# Reshaping a minibinder for an RsbRD N-terminal domain

The target is a bacterial protein annotated as an RsbT co-antagonist protein RsbRD N-terminal domain-containing protein. The structures here are computed, and so is every binding effect: each is a prediction, not a measurement. Whether any of these designs really binds is unknown.

Target sequence: MNIENILSQRRATILNKWIDLILETYPVEAAEFFKRKKDRFANPVGYTIFHEIEALYEELLRGATESDKVSQLLDRIVKIRAVQDFSPSQAIGFVFLLKKVIRKELEDEILEEKIAEDLLEFESRLDELALLSFDIYMKCREKIYEIKTNEVKKQLFRLLERSGMVYKIPDPDQEPDIKETGVDNIT

Starting binder: GPVEFLIYQVDLRTPAGDPVIVAFAWEGDEDDAEEADDALILLAIQLKRALRSPDPDRGLDALERQVDDDNPVRDVALRAIDMARESLREARAR

This is the structural model for those sequences.
Amino acid sequence: MNIENILSQRRATILNKWIDLILETYPVEAAEFFKRKKDRFANPVGYTIFHEIEALYEELLRGATESDKVSQLLDRIVKIRAVQDFSPSQAIGFVFLLKKVIRKELEDEILEEKIAEDLLEFESRLDELALLSFDIYMKCREKIYEIKTNEVKKQLFRLLERSGMVYKIPDPDQEPDIKETGVDNIT
Amino acid sequence: GPVEFLIYQVDLRTPAGDPVIVAFAWEGDEDDAEEADDALILLAIQLKRALRSPDPDRGLDALERQVDDDNPVRDVALRAIDMARESLREARAR
Repeated sequence: MNIENILSQRRATILNKWIDLILETYPVEAAEFFKRKKDRFANPVGYTIFHEIEALYEELLRGATESDKVSQLLDRIVKIRAVQDFSPSQAIGFVFLLKKVIRKELEDEILEEKIAEDLLEFESRLDELALLSFDIYMKCREKIYEIKTNEVKKQLFRLLERSGMVYKIPDPDQEPDIKETGVDNIT
Repeated sequence: GPVEFLIYQVDLRTPAGDPVIVAFAWEGDEDDAEEADDALILLAIQLKRALRSPDPDRGLDALERQVDDDNPVRDVALRAIDMARESLREARAR
């Protein structure tokens, strides 16, 4: 039995349940906002998450796990959640929620042992997707910390320049502006 | 050419307990998307800092003054700051 055919036939039920579980990972106020405002203009975050989750499901049914499109969809979903300050397990956990939904929805087929090998293979692809999601999450957190660090460095450097404790090192491609520092000889 | 759509959301409570939710988005050329993404992430960091400060209204005013004409997401930043002010006003009215 081809599990992808069953998952395609039950697409609407599985996607609705999966999205509901994803929304439950958000604070109550945000989840209520997403449920109320499904229009792209009124709720662009909710629309984006829903659209990308749906597209990701379709790619999984095609057997794609490491395609550029899967990576792009994961990147958008995971970046939003990383900026929302989810922990790594919270940010990537949406992938494992799909396992939960599928096992519940296909309970009869599992009990009859009709899909055991196909399900194992499909869930192995979901595990790979979760690992890829973790790599994306960590890359995004590194970017966030880099941006914060650079902001602090800029503020500290301006404070030190104003106090006369640091001077600009001339760029070899640029004429020095000696009037700007007045402290060129401190170091 | 290809168009990119970038979106983020800030969702937090101020020190006074006011819930604030602000979503902001940028749409533009794929060639500009990396610079815009960095600017949106910075905006999210700056909004959280302002809203978590002891005086969020002064924090938002200071943030607005820092938005340069050269900011790659200037209109988005100004709109997000105004949305934060509205969200804060609504929270306090309850």

The binder has 94 residues and meets the target with two strands and its first helix. On the first strand, Ile7, Tyr8 and Gln9 lie against target residues that include Phe34, Pro44, Val45, Lys79, Ile80 and Val83, while Arg13 pairs with the target's Glu29. Ile21, on the second strand, touches target Glu29 and Ala30. On the helix, Ile41, Leu42 and Ile45 cover target Ile144, Ile147 and Lys148. Charged pairs surround them: binder Asp37 with target Lys79, Asp38 with Lys143, and both Lys48 and Arg52 with Asp85.

Each mutant below is compared with the incumbent, the best design so far.

## Lys48 to Ala

What happens when Lys48, on the binder's first helix, becomes Ala? Predicted affinity falls sharply, and the incumbent stays. The Lys48 side chain hydrogen-bonds to the backbone of target Val83 and forms a salt bridge with target Asp85. Ala48 makes no lasting contact. The likely reason is that a short, uncharged side chain can replace neither interaction.

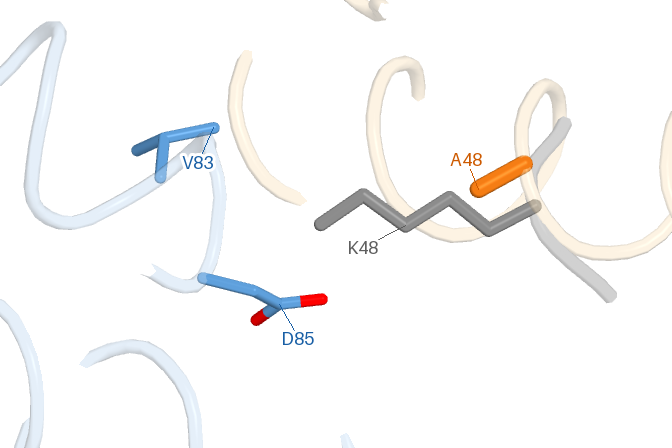
Lys48 to Ala, with the old side chain in gray, the new one in orange, and target residues Val83 and Asp85 in blue. Dashes in these pictures mark polar contacts in a single prediction; only those that persist from model to model count as bonds in the text.

## Tyr8 to Ala, Lys48 to Asn, Arg49 to Tyr

How does the binder fare with Ala at 8 on the first strand, and Asn at 48 and Tyr at 49 on the helix? This mutant ranks far worse, so none of its edits is kept. Tyr8 loses its contacts with target Lys79, Ile80 and Val83, and Lys48 loses its links to Val83 and Asp85. Arg49 had only a marginal contact with target Glu151, and Tyr49 has none. Ala8 is probably too small to cover Tyr8's patch, but the three effects cannot be separated.

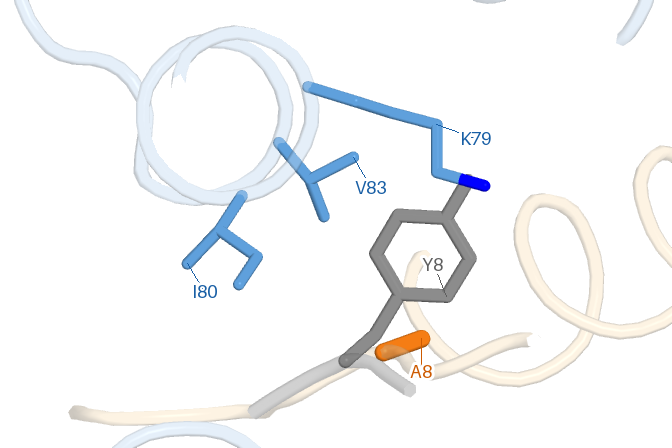
Tyr8 to Ala, shown with target residues Lys79, Ile80 and Val83.

## Pro19 to Met

Does Met suit position 19, on the second strand? Predicted affinity is higher, and Met19 joins the incumbent. Pro19 has no steady contact with the target, whereas Met19 rests against target Pro27 and Glu29. Nearby, binder Ile21 also gains target Phe33. The longer, nonpolar side chain probably helps by covering surface that Pro19 leaves open.

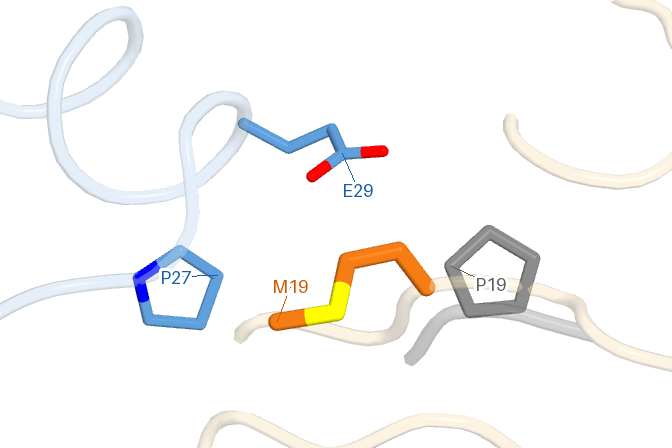
Pro19 to Met, shown with target residues Pro27 and Glu29.

## Ile7 to Ala

What if Ile7, on the first strand, is trimmed to Ala? Predicted binding is much weaker, and Ile7 stays. Ala7 still touches target Pro44 and Val45 but loses Ile80. The binder also shifts: Tyr8 gives up Lys79 and Val83, and Gln9 gives up Phe34. New hydrogen bonds to target Gln84, one of them from the backbone of Ala7, do not make up for this in the prediction. Lost nonpolar bulk is a plausible cause.

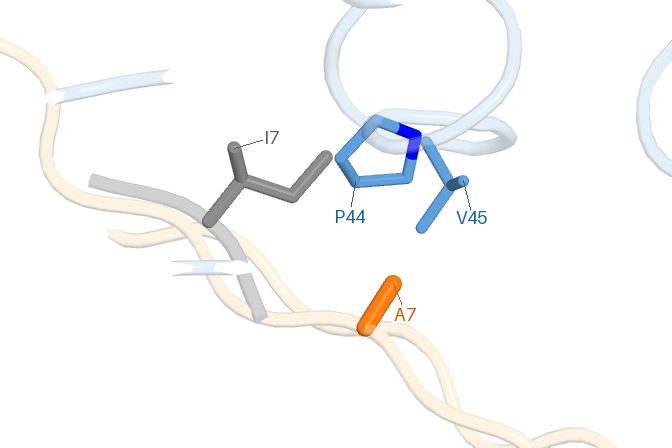
Ile7 to Ala, with the old binder laid onto the new pose and target residues Pro44 and Val45 shown.

## Asp37 to Arg, Lys48 to Arg

Can Arg serve at both 37 and 48 on the first helix? The mutant ranks far worse, and the incumbent is unchanged. Asp37 loses its salt bridge with target Lys79. Arg48 keeps the hydrogen bond to Val83's backbone but not the contacts with Asp85. The binder shifts as well, costing Tyr8 its contact with Lys79 and Ile45 its contact with Ile147. Placing a positive charge at 37, near Lys79, probably hurts, though the pair of edits hides each one's share.

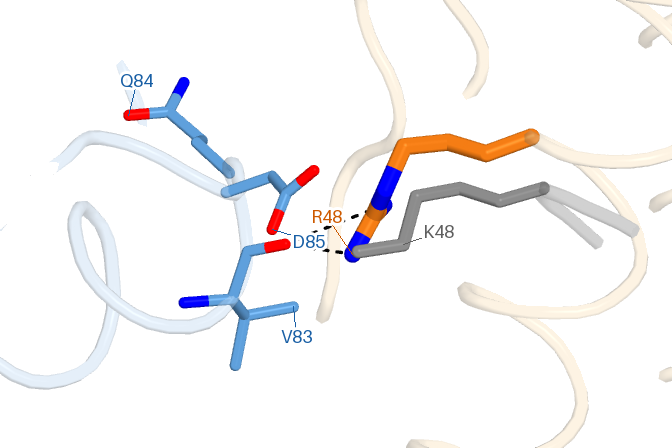
Lys48 to Arg, shown with target residues Val83, Gln84 and Asp85.

## Phe5 to Trp

Is a larger aromatic useful at position 5, on the first strand? Predicted affinity stays about the same, so Phe5 remains in the incumbent. Phe5 has no steady contact with the target, while Trp5 lies against target Arg40. The added contact does not translate into a predicted gain, and the other contacts do not show why.

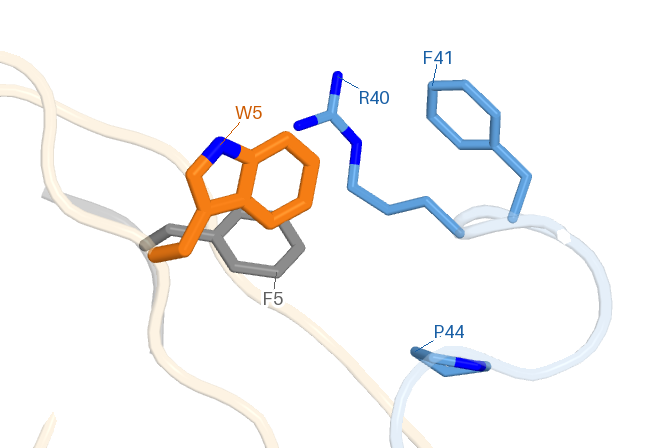
Phe5 to Trp, shown with target residues Arg40, Phe41 and Pro44.

## Tyr8 to Glu, Arg49 to Lys

What do Glu at 8 and Lys at 49 do together? Predicted affinity is lower, and neither edit is carried forward. Tyr8 touches target Lys79 and Val83; Glu8 keeps only Val83. Arg49 has a salt bridge with target Glu151 that Lys49 does not hold, and Lys48 loses its packing against Asp85. Glu lacks Tyr's aromatic surface, a likely handicap, but the edits are not tested apart.

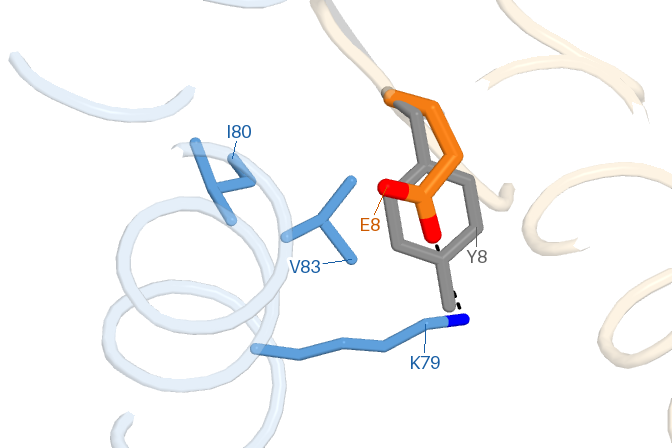
Tyr8 to Glu, shown with target residues Lys79, Ile80 and Val83.

## Phe5 to Trp, Ala23 to Pro, Asp68 to Glu

What if Trp5 returns, with Pro at 23 on the second strand and Glu at 68 in a loop? This mutant ranks better and becomes the incumbent, with all three edits. Trp5 now lies against target Arg40 and Phe41. Pro23 touches target Pro44, as Ala23 did, and residue 68 has no steady contact before or after. Trp5 alone made no real difference in the previous background, so the gain cannot be credited to it, and the contacts do not reveal the source.

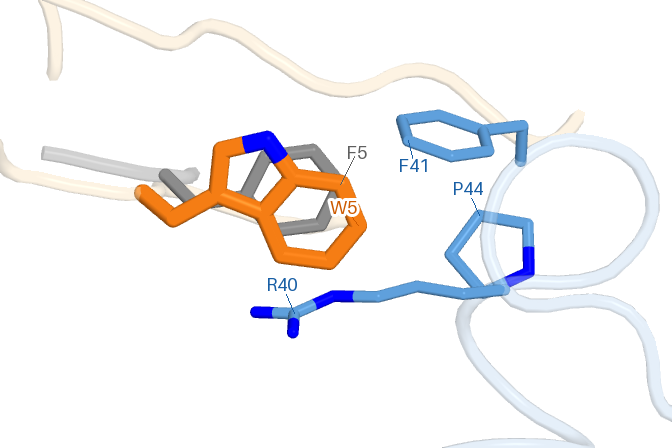
Phe5 to Trp, shown with target residues Arg40, Phe41 and Pro44.

## Trp5 to Phe, Met19 to Glu, Ile21 to Thr

How does the binder respond to Phe at 5, Glu at 19 and Thr at 21? Predicted binding is weaker, and the incumbent holds. Phe5 keeps both of Trp5's contacts, with target Arg40 and Phe41. Glu19, however, sits close to target Glu29, and Thr21 keeps Phe33 but loses Glu29 and Ala30. Arg13's salt bridge with Glu29 also disappears. Repulsion between the two Glu side chains is a likely contributor, though three edits changed at once.

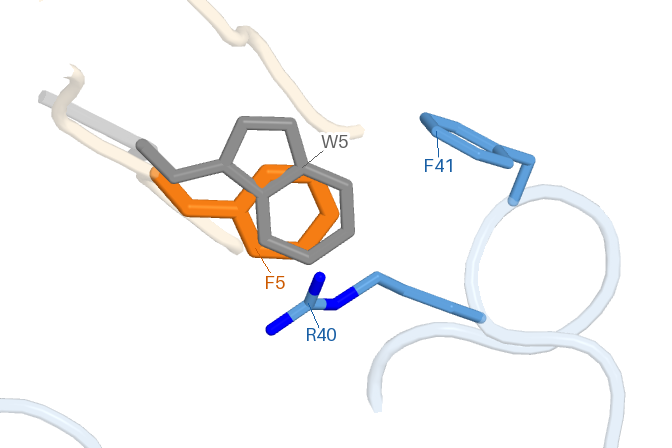
Trp5 to Phe, shown with target residues Arg40 and Phe41.

## Phe24 to Asn

Does position 24, on the second strand, accept Asn? Predicted affinity falls by a large margin, and Phe24 stays. Phe24 itself only grazes target Pro44, yet the binder shifts in the mutant. Trp5 loses Arg40 and Phe41, and Tyr8 loses Lys79, while Gln9, Asp38 and Gln46 pick up new contacts. Replacing a nonpolar aromatic with a polar side chain may be the trouble, but direct contacts at 24 do not explain so large a drop.

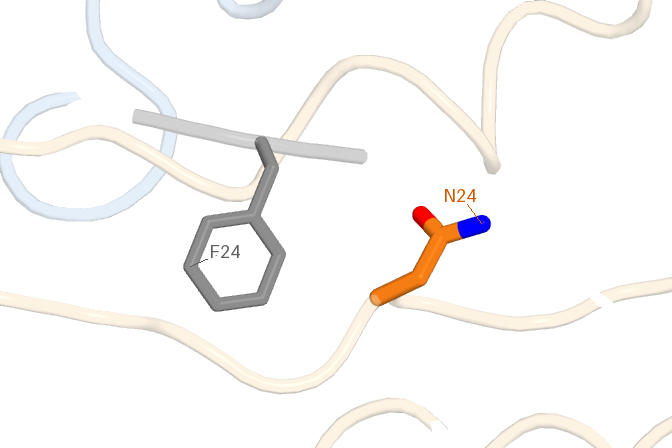
Phe24 to Asn, with the old binder laid onto the new pose and no target residue close enough to be drawn.

## Phe24 to Ile, Arg65 to Asp

What about Ile at 24, together with Asp at 65 on the second helix? The mutant ranks about level with the incumbent, which stays. Neither new side chain has a steady contact with the target, and Trp5 loses Phe41. Ile24 remains nonpolar, which may be why this version is tolerated.

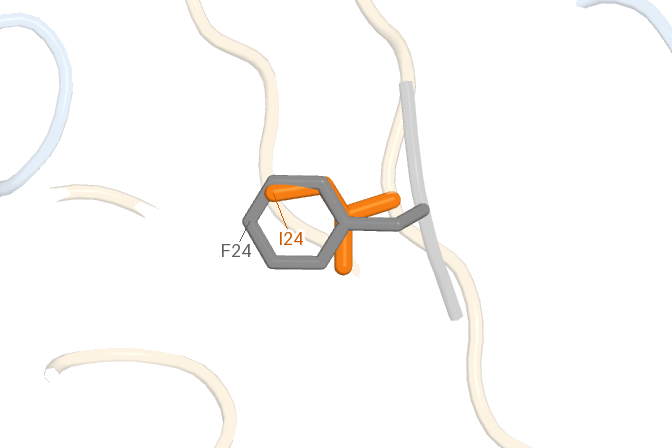
Phe24 to Ile, with no target residue close enough to be drawn.

## Ala50 to Gly

Does removing the small side chain at 50, on the first helix, matter? Predicted affinity barely moves, and Ala50 is retained. Neither residue has a steady contact with the target. Elsewhere Pro23 gains target Ala42 and Ala25 gains Phe41, while Gln9 loses Phe34, a mixed exchange that fits the flat result.

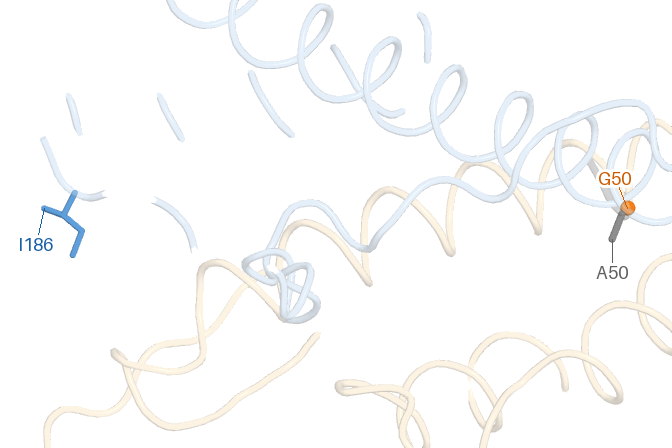
Ala50 to Gly, shown with target residue Ile186.

## Arg65 to Met

Can Arg65, on the second helix, give way to Met? Predicted binding is essentially unchanged, and the incumbent keeps Arg65. Neither side chain steadily touches the target, which probably explains the indifference. The one recorded loss is Trp5's contact with Phe41.

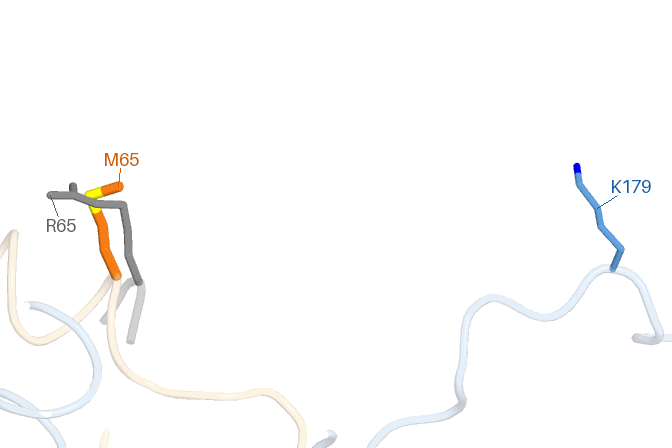
Arg65 to Met, shown with target residue Lys179.

## Arg13 to Thr, Ile41 to Met

What follows from Thr at 13 on the first strand and Met at 41 on the first helix? The mutant ranks worse, and both edits are dropped. Thr13 has no replacement for Arg13's salt bridge with target Glu29. Met41 exchanges Ile144 for Lys79 and Cys140 while keeping Lys143 and Ile147. Trp5 also loses Phe41. The missing charge pair is a likely cost, but Met41's share is unknown.

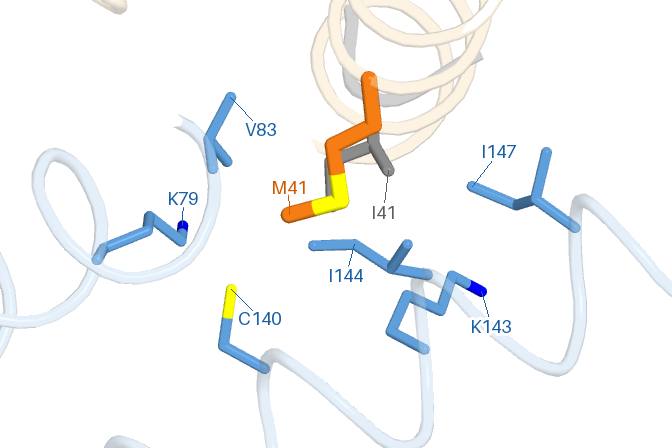
Ile41 to Met, shown with target residues Lys79, Val83, Cys140, Lys143, Ile144 and Ile147.

## Arg13 to Val, Phe24 to Arg

How does the binder cope with Val at 13 and Arg at 24? Predicted affinity is far lower, and the incumbent stands. Val13 trades the salt bridge with Glu29 for contact with target Phe33, and Arg24 has no steady contact. The binder also takes up a different pose. A charged side chain in place of nonpolar Phe24 may contribute, but the two edits cannot be told apart.

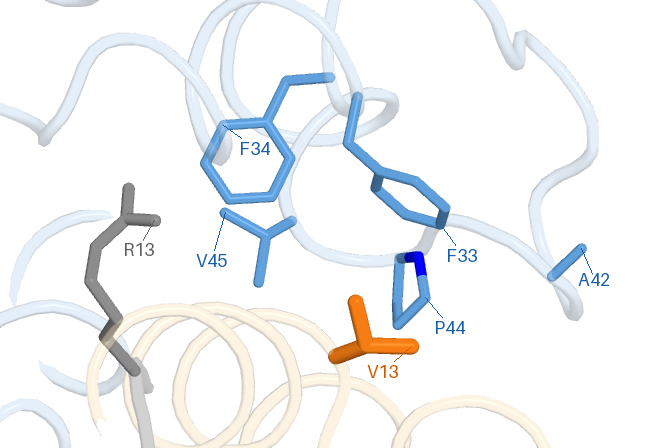
Arg13 to Val, with the old binder laid onto the new pose and target residues Phe33, Phe34, Ala42, Pro44 and Val45 shown.

## Ile7 to Ala, Asp11 to Asn

What if Ala7 is tried again, now with Asn at 11 on the same strand? Predicted affinity rises, and both edits enter the incumbent. Ala7 keeps target Pro44 but loses Ile80, which Tyr8 now touches. Asn11 gives up Asp11's hydrogen bond to Gln84 and rests against Ala30, while Gln9's backbone gains a hydrogen bond to Gln84. Ile41 and Ile45 both lose Ile144. Ala7 alone ranked far worse in an earlier background, so the context matters, but the contacts do not settle whether Asn11 or the other changes make the difference.

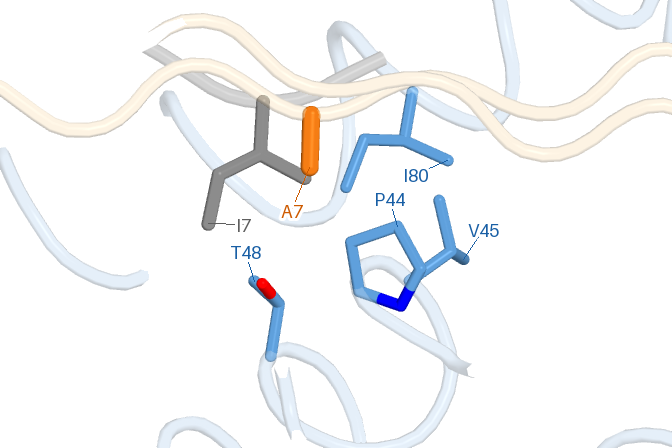
Ile7 to Ala, shown with target residues Pro44, Val45, Thr48 and Ile80.

## The overall best

The last mutant is the overall best, and it ranks far better than the starting design. It carries Trp5, Ala7, Asn11, Met19, Pro23 and Glu68.

Final binder: GPVEWLAYQVNLRTPAGDMVIVPFAWEGDEDDAEEADDALILLAIQLKRALRSPDPDRGLDALERQVEDDNPVRDVALRAIDMARESLREARAR

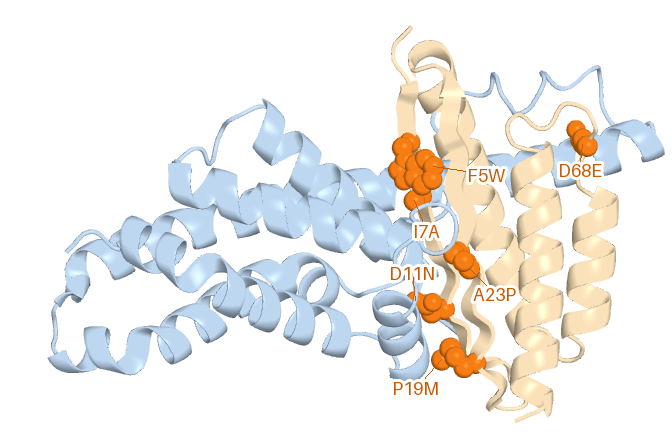
The whole final complex, with the target in pale blue, the binder in pale orange, and side chains that differ from the start as orange spheres.

## What this target wants from a binder

The predictions favor a Lys at 48 on the first helix, reaching both the backbone of target Val83 and the acid of Asp85. Ala alone is costly there, and Asn and Arg appear only in poorly ranked combinations. Nearby, an acid at 37 suits target Lys79; reversing its charge looks risky.

On the first strand, they favor Tyr at 8 against Lys79, Ile80 and Val83, and Arg at 13 opposite Glu29, though edits at both positions were tested only in company. Position 7 depends on context: Ala fails alone in one background and succeeds with Asn11 in another. Trp5 appears in the best design, but its own benefit is unproven.

On the second strand, a long nonpolar side chain such as Met19 suits the surface near Pro27 and Glu29, and an acid there is best avoided. Position 24 seems to need a nonpolar residue even though it scarcely meets the target: Ile is tolerated, while Asn is not, and Arg does badly in combination. Ile41, Leu42 and Ile45 give the helix a nonpolar face toward Ile147 and Lys148, and the one edit tried there, Met41, leaves its own effect unclear. Positions 50 and 65, which have no steady contact, offer little to gain from the changes tried.